Mutating an antibody Fv against a ClpX-type ZB domain

The surface this antibody covers is one face of a short helix, together with the loops around it and the tip of the target's C-terminal tail. Much of the face is nonpolar, with acidic side chains along one edge. The target is a ClpX-type ZB domain-containing protein from Planctomycetota, and the sequence used may be just one domain of it.

Target sequence: MMHRSGIDDNNVQPEDILCDFCGNTAWANDVPCVEGHQGSIICGNCLSVAYCELVLAKEGEPTEEKCRMCLENREEPVWNGAIEPIASICRRCTKQSSAVLNKSKQWDWSKPTA

Starting Fv: VH: QVQLQESGPGLVAPSQSLSITCTVSGFSLTSYSDNWVRQPPGKGLEWLGMIDYDGDTSYNSALKSRLSISKDNSKSQVFLKMNSLHTDDTARYYCAREYKRRLAYWGQGTTVTVSS VL: DIVLTQSPASLSASVGETVTITCRASGNAYLLVAWYQQKQGKSPQLLVYYAFFLGDGVPSRFSGSGSGTQYSLKINSLQPDDFGSYYCQHGSKDTLTFGGGTKLEIK

In silico complex, binder last:
């Protein structure tokens, strides 16, 4: 789980929780988000881009890193986030997170279409 | 930090060839492509072509027959050659490095005038 | 090949106003849209990539949005330094194209 710099680790507020892939504030600003393993977070904008590249365009990059969301390496292309340290998301987690967020009643987020 | 600098001939006669060199400095650890973009006076940006990390090229389809892009990794240089120049090829020529789906680094450009 | 149609071609606005520039793609751009600012006599500078993300050092008063074939750049609270030309760009792994540009002038 990524936190803002300079916070007290014993007093983490929702606004201190960031998207692992772009570093923007996640929960506190009513930003569409999905949580994965070990408190990992992908925001709706990052998920839209990952879906377009991995699922619709069938592209992506090779990696030796584990998927941030499921902690597995499937030897398949991934989408890499915009900031250091770079977080990777696999195609399976991209599809699963998109399904979760697309069904959510909390946000007006839609899965990208062809 | 990546920096790019274009060097070209300035003035060239019609029907001749244009050669421009882009010298790249700074360190990059990730995959990238180097792109050529031109801008005629008072007009918009026009992509010409690119060469990727592995040396594969692609070109603007309208100009492809006149363009050649190559590089010399030992000198950190990228080359643009354009044949059969017309006065319409008068423009400022830029090199730019694409990094993670964006042209993040641009040279200052070099002006080429095609005139008799 | 994707063709990008930018509108408006030119725009006059006052400091403090909010403006929106649009970019229409001839086919689905899959969020692979970037925006560039070019001030008179200078090289283009990245503002937005992947339709949504700000480039390094870009003020938060700039924002990008869109999906499918329709994309927009919004500039809140225009500053004197924001006047210049703006270009959208689409790129696949082996092809790039630019919109025709929008000239933003002070009213």
């Amino acid at each position: 789980m990524m936190h803002r710099s300079g916070i007290d680790d014993n007093n983490v507020q929702p606004e201190d929780i960031l998207c692992d892939f772009c570093g923007n504030t996640a929960w506190a600003n009513d930003v569409p988000c999905v949580e994965g393993h070990q408190g990992s977070i992908i925001c709706g904008n990052c998920l839209s881009v990952a879906y377009c590249e991995l699922v619709l365009a069938k592209e992506g990059e090779p990696t030796e890193e584990k998927c941030r969301m499921c902690l597995e390496n499937r030897e398949e292309p991934v989408w890499n986030g915009a900031i250091e340290p770079i977080a990777s998301i696999c195609r399976r987690c991209t599809k699963q997170s998109s399904a979760v967020l697309n069904k959510s009643k909390q946000w007006d987020w839609s899965k990208p279409t062809a | 930090q990546v920096q790019l600098q274009e060097s070209g001939p300035g003035l060239v006669a019609p029907s001749q060839s244009l050669s421009i060199t882009c010298t790249v400095s700074g360190f990059s650890l990730t995959s990238y492509s180097d792109n050529w973009v031109r801008q005629p006076p008072g007009k918009g940006l026009e992509w010409l072509g690119m060469i990727d990390y592995d040396g594969d090229t692609s070109y603007n389809s309208a100009l492809k027959s006149r363009l050649s892009i190559s590089k010399d990794n030992s000198k950190s240089q990228v080359f643009l050659k354009m044949n059969s120049l017309h006065t319409d090829d008068t423009a400022r020529y830029y090199c730019a490095r694409e990094y993670k789906r964006r042209l993040a680094y641009w040279g200052q450009g070099t002006t080429v005038t095609v005139s008799s | 090949d994707i063709v990008l149609t930018q509108s408006p071609a030119s725009l006059s606005a006052s400091v403090g106003e909010t403006v929106t520039i649009t970019c229409r793609a001839s086919g689905n751009a899959y969020l692979l849209v970037a925006w560039y600012q070019q001030k008179q006599g200078k090289s283009p500078q990245l503002l937005v990539y992947y339709a949504f993300f700000l480039g390094d050092g870009v003020p938060s008063r700039f924002s990008g949005s869109g999906s499918g074939t329709q994309y927009s750049l919004k500039i809140n609270s225009l500053q004197p330094d924001d006047f210049g030309s703006y270009y959208c760009q689409h790129g696949s792994k082996d092809t790039l194209t630019f919109g025709g540009g929008t000239k933003l002038e002070i009213k």

All structures and binding outcomes here are computational estimates, and none has been measured. Residues are numbered sequentially along each chain, without an antibody numbering scheme.

At the start, light-chain Tyr30, Leu31, Tyr50, Phe52 and Phe53 lie against the target helix, from Asn45 to Leu56. Light-chain Asn28 hydrogen bonds to the backbone of target Thr113, and heavy-chain Arg101 forms salt bridges with target Glu53 and Glu59. Each variant is made from the best design so far and compared with it.

All told, the light-chain Tyr49Met variant is predicted to bind more weakly. This framework tyrosine only grazes target Ala82, and methionine makes no steady contact, although heavy-chain Lys100 now rests against target Asn80. So small a lost contact hardly explains the result; the rigid ring may also support the neighboring loop.

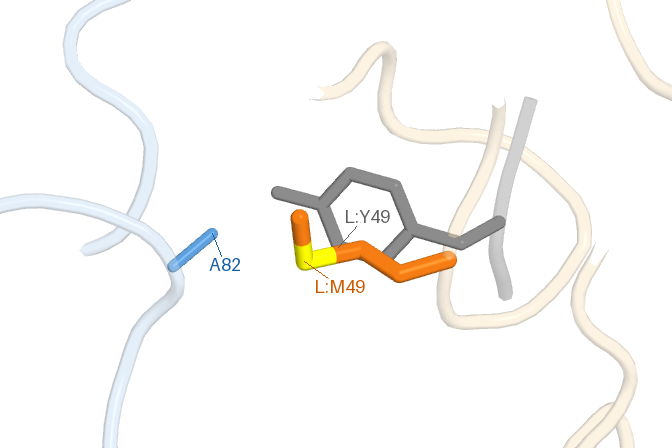
Light-chain Tyr49Met beside target Ala82, with the old side chain in gray, the new one in orange and the target's residues in blue. The close-ups each come from a single predicted structure, whose polar contacts are dashed; the text follows the consensus of the predictions, so the two can differ.

The light-chain Tyr30His form, altered in CDR-L1, is expected to perform worse than the starting design. Tyrosine lies against target Cys52 and Leu56, while the smaller, more polar histidine keeps only Leu56. Heavy-chain Lys100 gains a salt bridge to target Glu61, which evidently does not compensate.

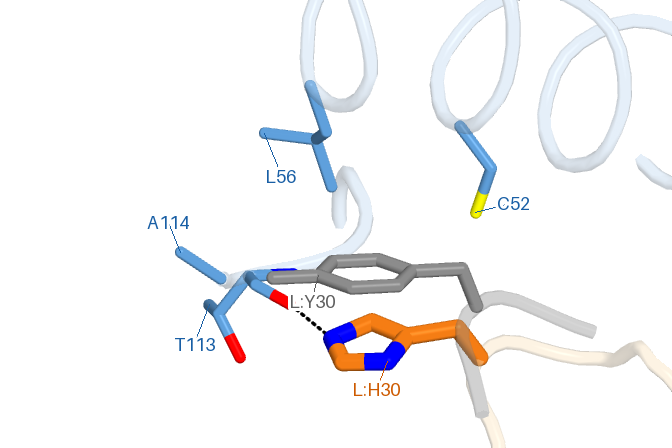
Light-chain Tyr30His with target Cys52, Leu56, Thr113 and Ala114.

The light-chain Tyr30Pro mutation compromises predicted affinity. Proline keeps target Cys52 and loses Leu56, while light-chain Asn28 picks up packing and a backbone hydrogen bond with target Ala114. Proline also restricts the backbone, which may not suit this loop.

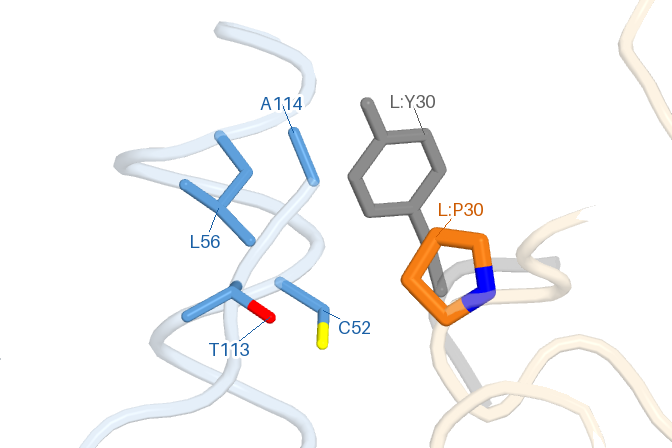
Light-chain Tyr30Pro with target Cys52, Leu56, Thr113 and Ala114.

The model suggests that light-chain Tyr50Asp, in CDR-L2, leaves affinity higher than before. Tyrosine packs against target Val49 and Glu53 and hydrogen bonds to the latter, whereas aspartate touches only Val49. An acid near an acidic surface looks unpromising, but heavy-chain Lys100 now forms salt bridges with target Glu53 and Glu61 and lies against Glu61. Removing the ring plausibly gives the lysine room, and the aspartate may help position it. This variant becomes the best design so far.

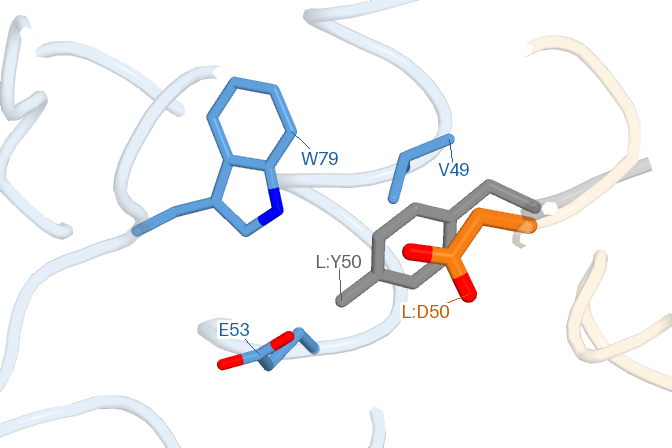
Light-chain Tyr50Asp with target Val49, Glu53 and Trp79.

The computed change in binding for light-chain Tyr30Asp is a large decrease. In the current design, tyrosine packs against target Cys52, Leu56 and Ala114, while aspartate merely brushes Cys52 and Thr113. Heavy-chain Arg101 also loses its salt bridge to target Glu59. A negative charge is probably costly on a nonpolar patch close to the target's glutamates.

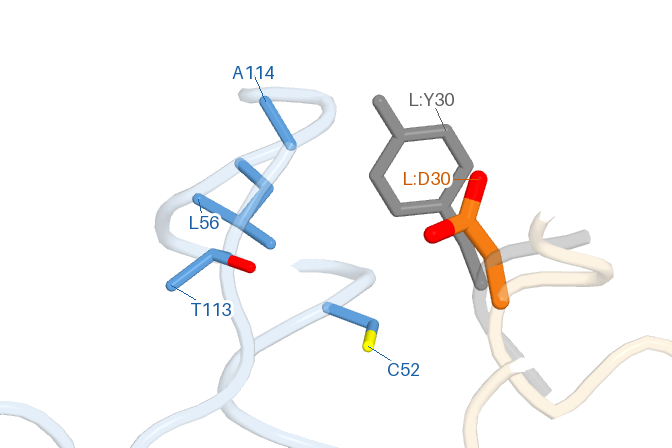
Light-chain Tyr30Asp with target Cys52, Leu56, Thr113 and Ala114.

With light-chain Tyr30Ser, predicted affinity stays about where it was, and tyrosine is retained. Like aspartate, serine gives up the ring's packing and only skims target Cys52 and Thr113. Lost packing alone therefore cannot explain the other results at this position, and the charge or shape of the replacement probably matters too.

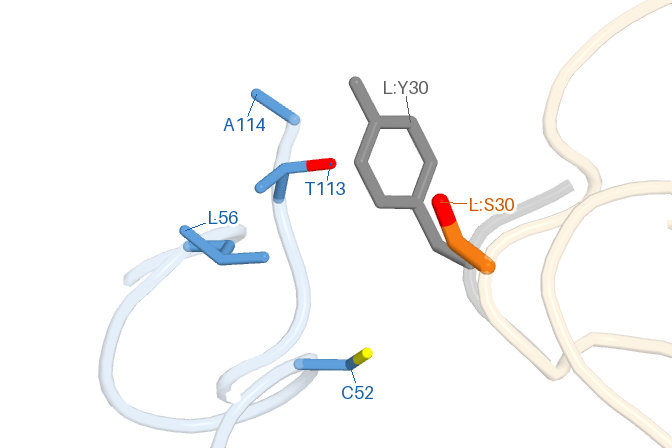
Light-chain Tyr30Ser with target Cys52, Leu56, Thr113 and Ala114.

The light-chain Asn28Tyr variant, changed in CDR-L1, is predicted to bind much more weakly. Asparagine hydrogen bonds to the backbone of target Thr113, whereas tyrosine makes only glancing contact with that residue. The short amide seems well placed to hold the target's tail, and a bulky ring cannot reproduce its geometry.

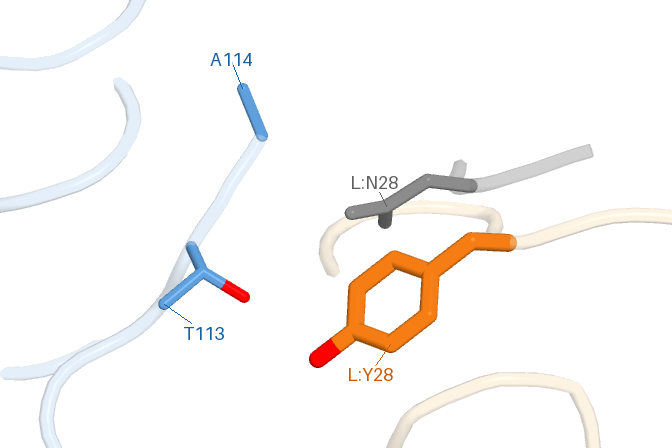
Light-chain Asn28Tyr with target Thr113 and Ala114.

The light-chain Phe52Thr form, altered in CDR-L2, is expected to perform far worse than the best design so far. Phenylalanine covers target Asn45 and Val49, and a small, polar threonine would probably leave much of that surface exposed. The model cannot place this variant on the target with confidence, so its contacts are unknown.

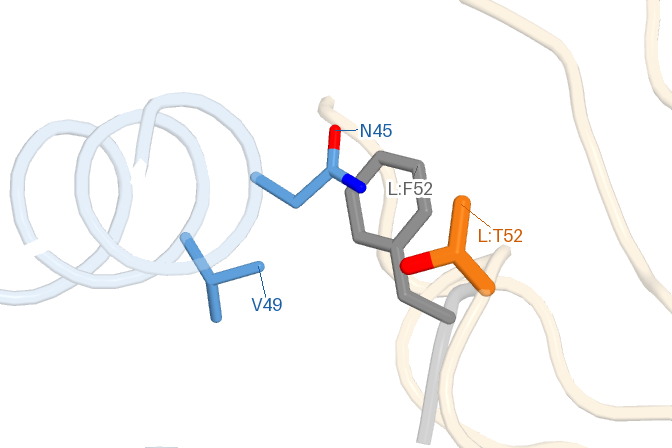
Light-chain Phe52Thr with target Asn45 and Val49.

The light-chain Asn28Leu mutation severely compromises predicted affinity. Leucine is close to asparagine in size, but its side chain cannot hydrogen bond, and it scarcely reaches target Thr113 and Ala114. Light-chain Phe53 also loses contact with target Trp79. Both replacements of Asn28 remove the bond to the Thr113 backbone, which points to that bond as the useful feature.

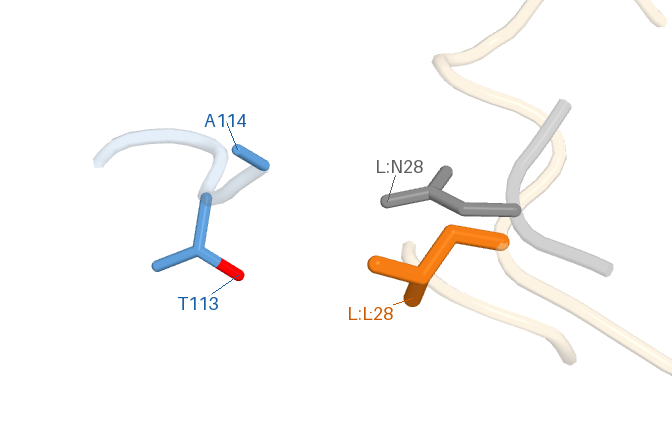
Light-chain Asn28Leu with target Thr113 and Ala114.

The model suggests that light-chain Tyr30Leu raises affinity. Leucine keeps the packing against target Cys52 and Leu56 and gives up Ala114. No contact is added, so the reason is uncertain, but a compact aliphatic side chain may fit this nonpolar patch more comfortably than a long ring with a hydroxyl. Leu30 is carried forward along with Asp50.

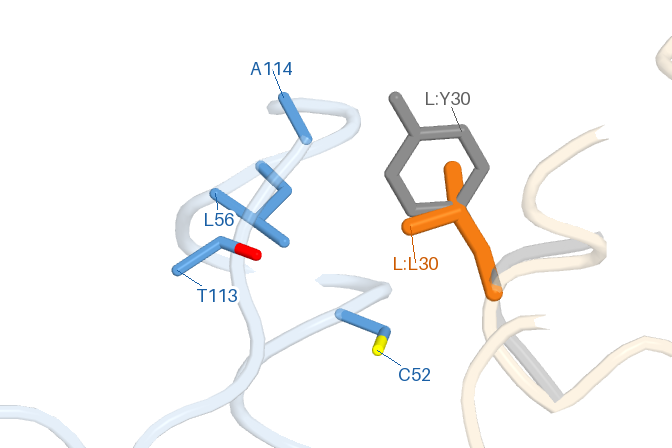
Light-chain Tyr30Leu with target Cys52, Leu56, Thr113 and Ala114.

For light-chain Phe53Trp, in CDR-L2, the computed result is a steep decrease in binding. Phenylalanine sits against target Cys22, Cys46 and Val49. With tryptophan, no reliable bound arrangement emerges. The wider double ring may be too large for this site, though there are no trustworthy contacts to confirm it.

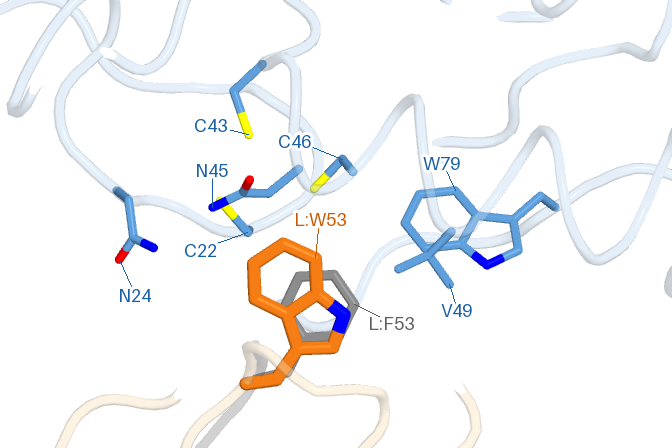
Light-chain Phe53Trp with target Cys22, Asn24, Cys43, Asn45, Cys46, Val49 and Trp79.

With heavy-chain Lys100Tyr, in CDR-H3, predicted affinity falls sharply. Lysine forms salt bridges with target Glu53 and Glu61, which a neutral tyrosine cannot do. The position of the antibody on the target becomes uncertain, consistent with the lysine's charge being an important anchor.

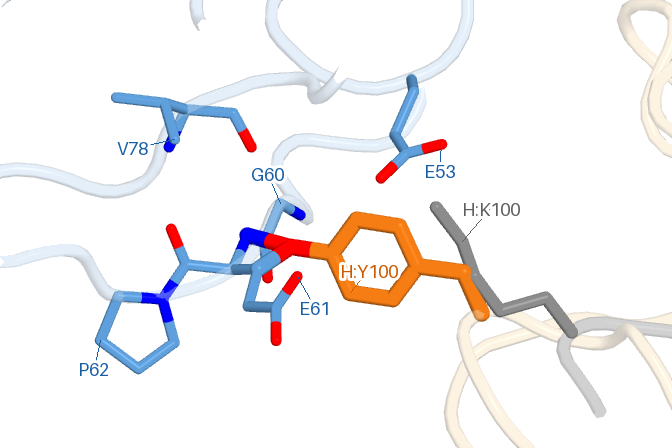
Heavy-chain Lys100Tyr with target Glu53, Gly60, Glu61, Pro62 and Val78.

The heavy-chain Arg101Tyr variant, changed at the next CDR-H3 position, is predicted to bind more weakly. Arginine's salt bridge to target Glu59 gives way to a faint touch from the ring. The loss is smaller than at Lys100, but it again suggests that this acidic edge prefers a positive partner.

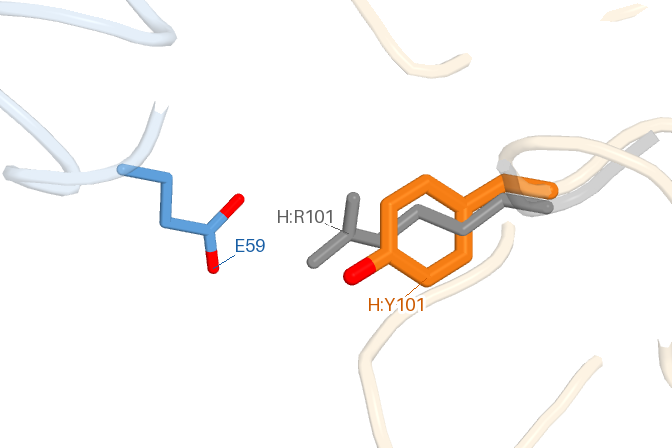
Heavy-chain Arg101Tyr with target Glu59.

The light-chain Phe53Tyr form is expected to perform on a par with the best design so far. Tyrosine preserves the packing against target Cys22, Cys46 and Val49 and also reaches Trp79 and Ala82. The site appears to accept a single ring with or without a hydroxyl, but the added contacts bring no clear benefit, and phenylalanine stays.

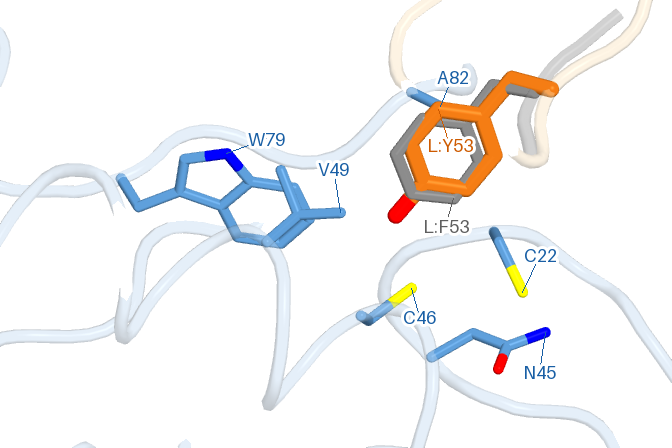
Light-chain Phe53Tyr with target Cys22, Asn45, Cys46, Val49, Trp79 and Ala82.

The light-chain Phe52Pro mutation lowers predicted affinity. Proline still meets target Asn45, but both it and light-chain Phe53 lose contact with target Val49. Heavy-chain Lys100 gains a hydrogen bond to the backbone of target Asn80, without making up the difference. Together with the threonine result, this suggests that position 52 needs a large nonpolar side chain to cover Val49.

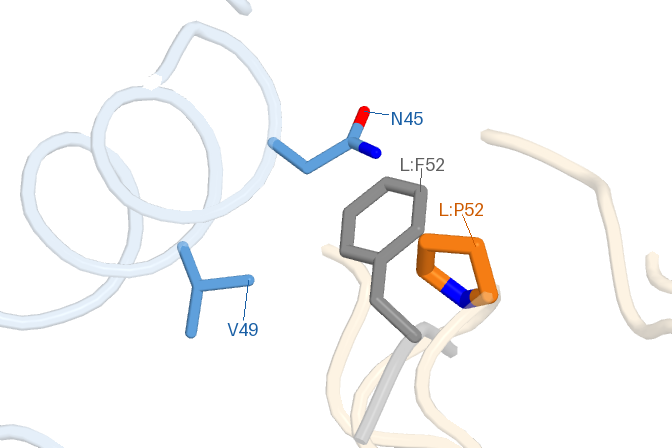
Light-chain Phe52Pro with target Asn45 and Val49.

The model suggests that light-chain Leu32Arg, in CDR-L1, leaves affinity higher than before. Leucine has no steady contact with the target, whereas arginine forms salt bridges with target Glu53 and Glu59. Its length and charge apparently bring an unused position within reach of the acidic edge. Arg32 joins Leu30 and Asp50 in the best design so far.

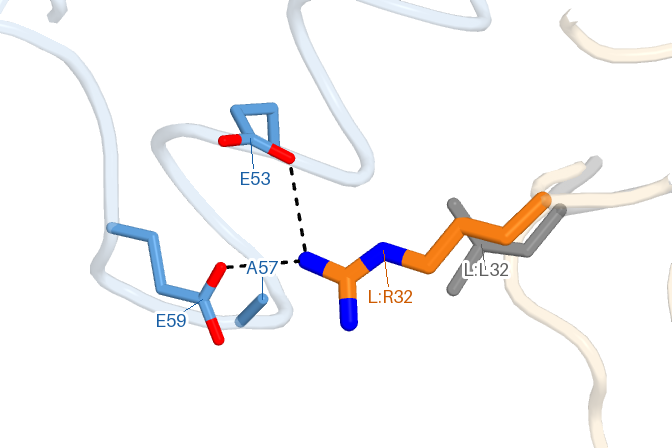
Light-chain Leu32Arg with target Glu53, Ala57 and Glu59.

The computed change in binding for light-chain Leu30Pro is a large decrease. As before, proline keeps target Cys52 and loses Leu56. Light-chain Phe53 also shifts, leaving target Asn45 and meeting Trp79 and Ala82. Since serine was tolerated earlier without reaching Leu56, proline's constraint on the loop is a likely part of the cost.

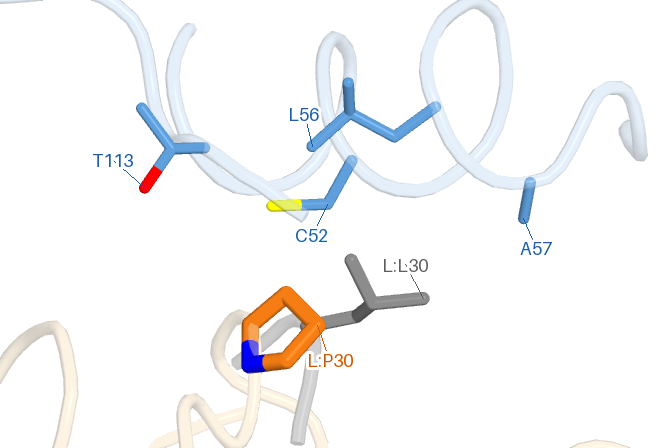
Light-chain Leu30Pro with target Cys52, Leu56, Ala57 and Thr113.

The best design overall carries light-chain Tyr30Leu, Leu32Arg and Tyr50Asp. It is predicted to bind far more strongly than the starting Fv, and its interface is modelled with confidence.

Final Fv: VH: QVQLQESGPGLVAPSQSLSITCTVSGFSLTSYSDNWVRQPPGKGLEWLGMIDYDGDTSYNSALKSRLSISKDNSKSQVFLKMNSLHTDDTARYYCAREYKRRLAYWGQGTTVTVSS VL: DIVLTQSPASLSASVGETVTITCRASGNALLRVAWYQQKQGKSPQLLVYDAFFLGDGVPSRFSGSGSGTQYSLKINSLQPDDFGSYYCQHGSKDTLTFGGGTKLEIK

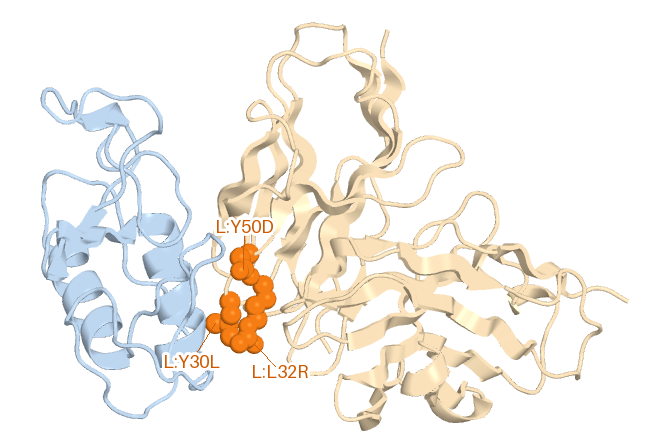
The whole final complex, with the target in pale blue, the binder in pale orange and the side chains that differ from the start as orange spheres.

The predictions favor a binder that covers the target's helix with well-fitted nonpolar side chains. Light-chain Leu30 lies on target Cys52 and Leu56, and light-chain Leu31, never varied, on target Ser48, Val49 and Cys52. Light-chain position 52 favors phenylalanine over target Asn45 and Val49, while position 53 takes phenylalanine or tyrosine against target Cys22, Cys46 and Val49. At the margins, light-chain Asn28 is preferred for its hydrogen bond to the backbone of target Thr113, and light-chain Tyr49 beside target Ala82.

Along the acidic edge, the predictions favor long, positively charged side chains. In the final model, heavy-chain Lys100 pairs with target Glu61, heavy-chain Arg101 with target Glu53, and light-chain Arg32 with target Glu53 and Glu59. Aspartate is preferred to tyrosine at light-chain position 50, perhaps because it leaves room for these pairings. The changes to avoid in the light chain are aspartate, histidine or proline at 30, tyrosine or leucine at 28, methionine at 49, threonine or proline at 52, and tryptophan at 53. In the heavy chain, the predictions argue against trading the positive charge at 100 or 101 for an aromatic ring.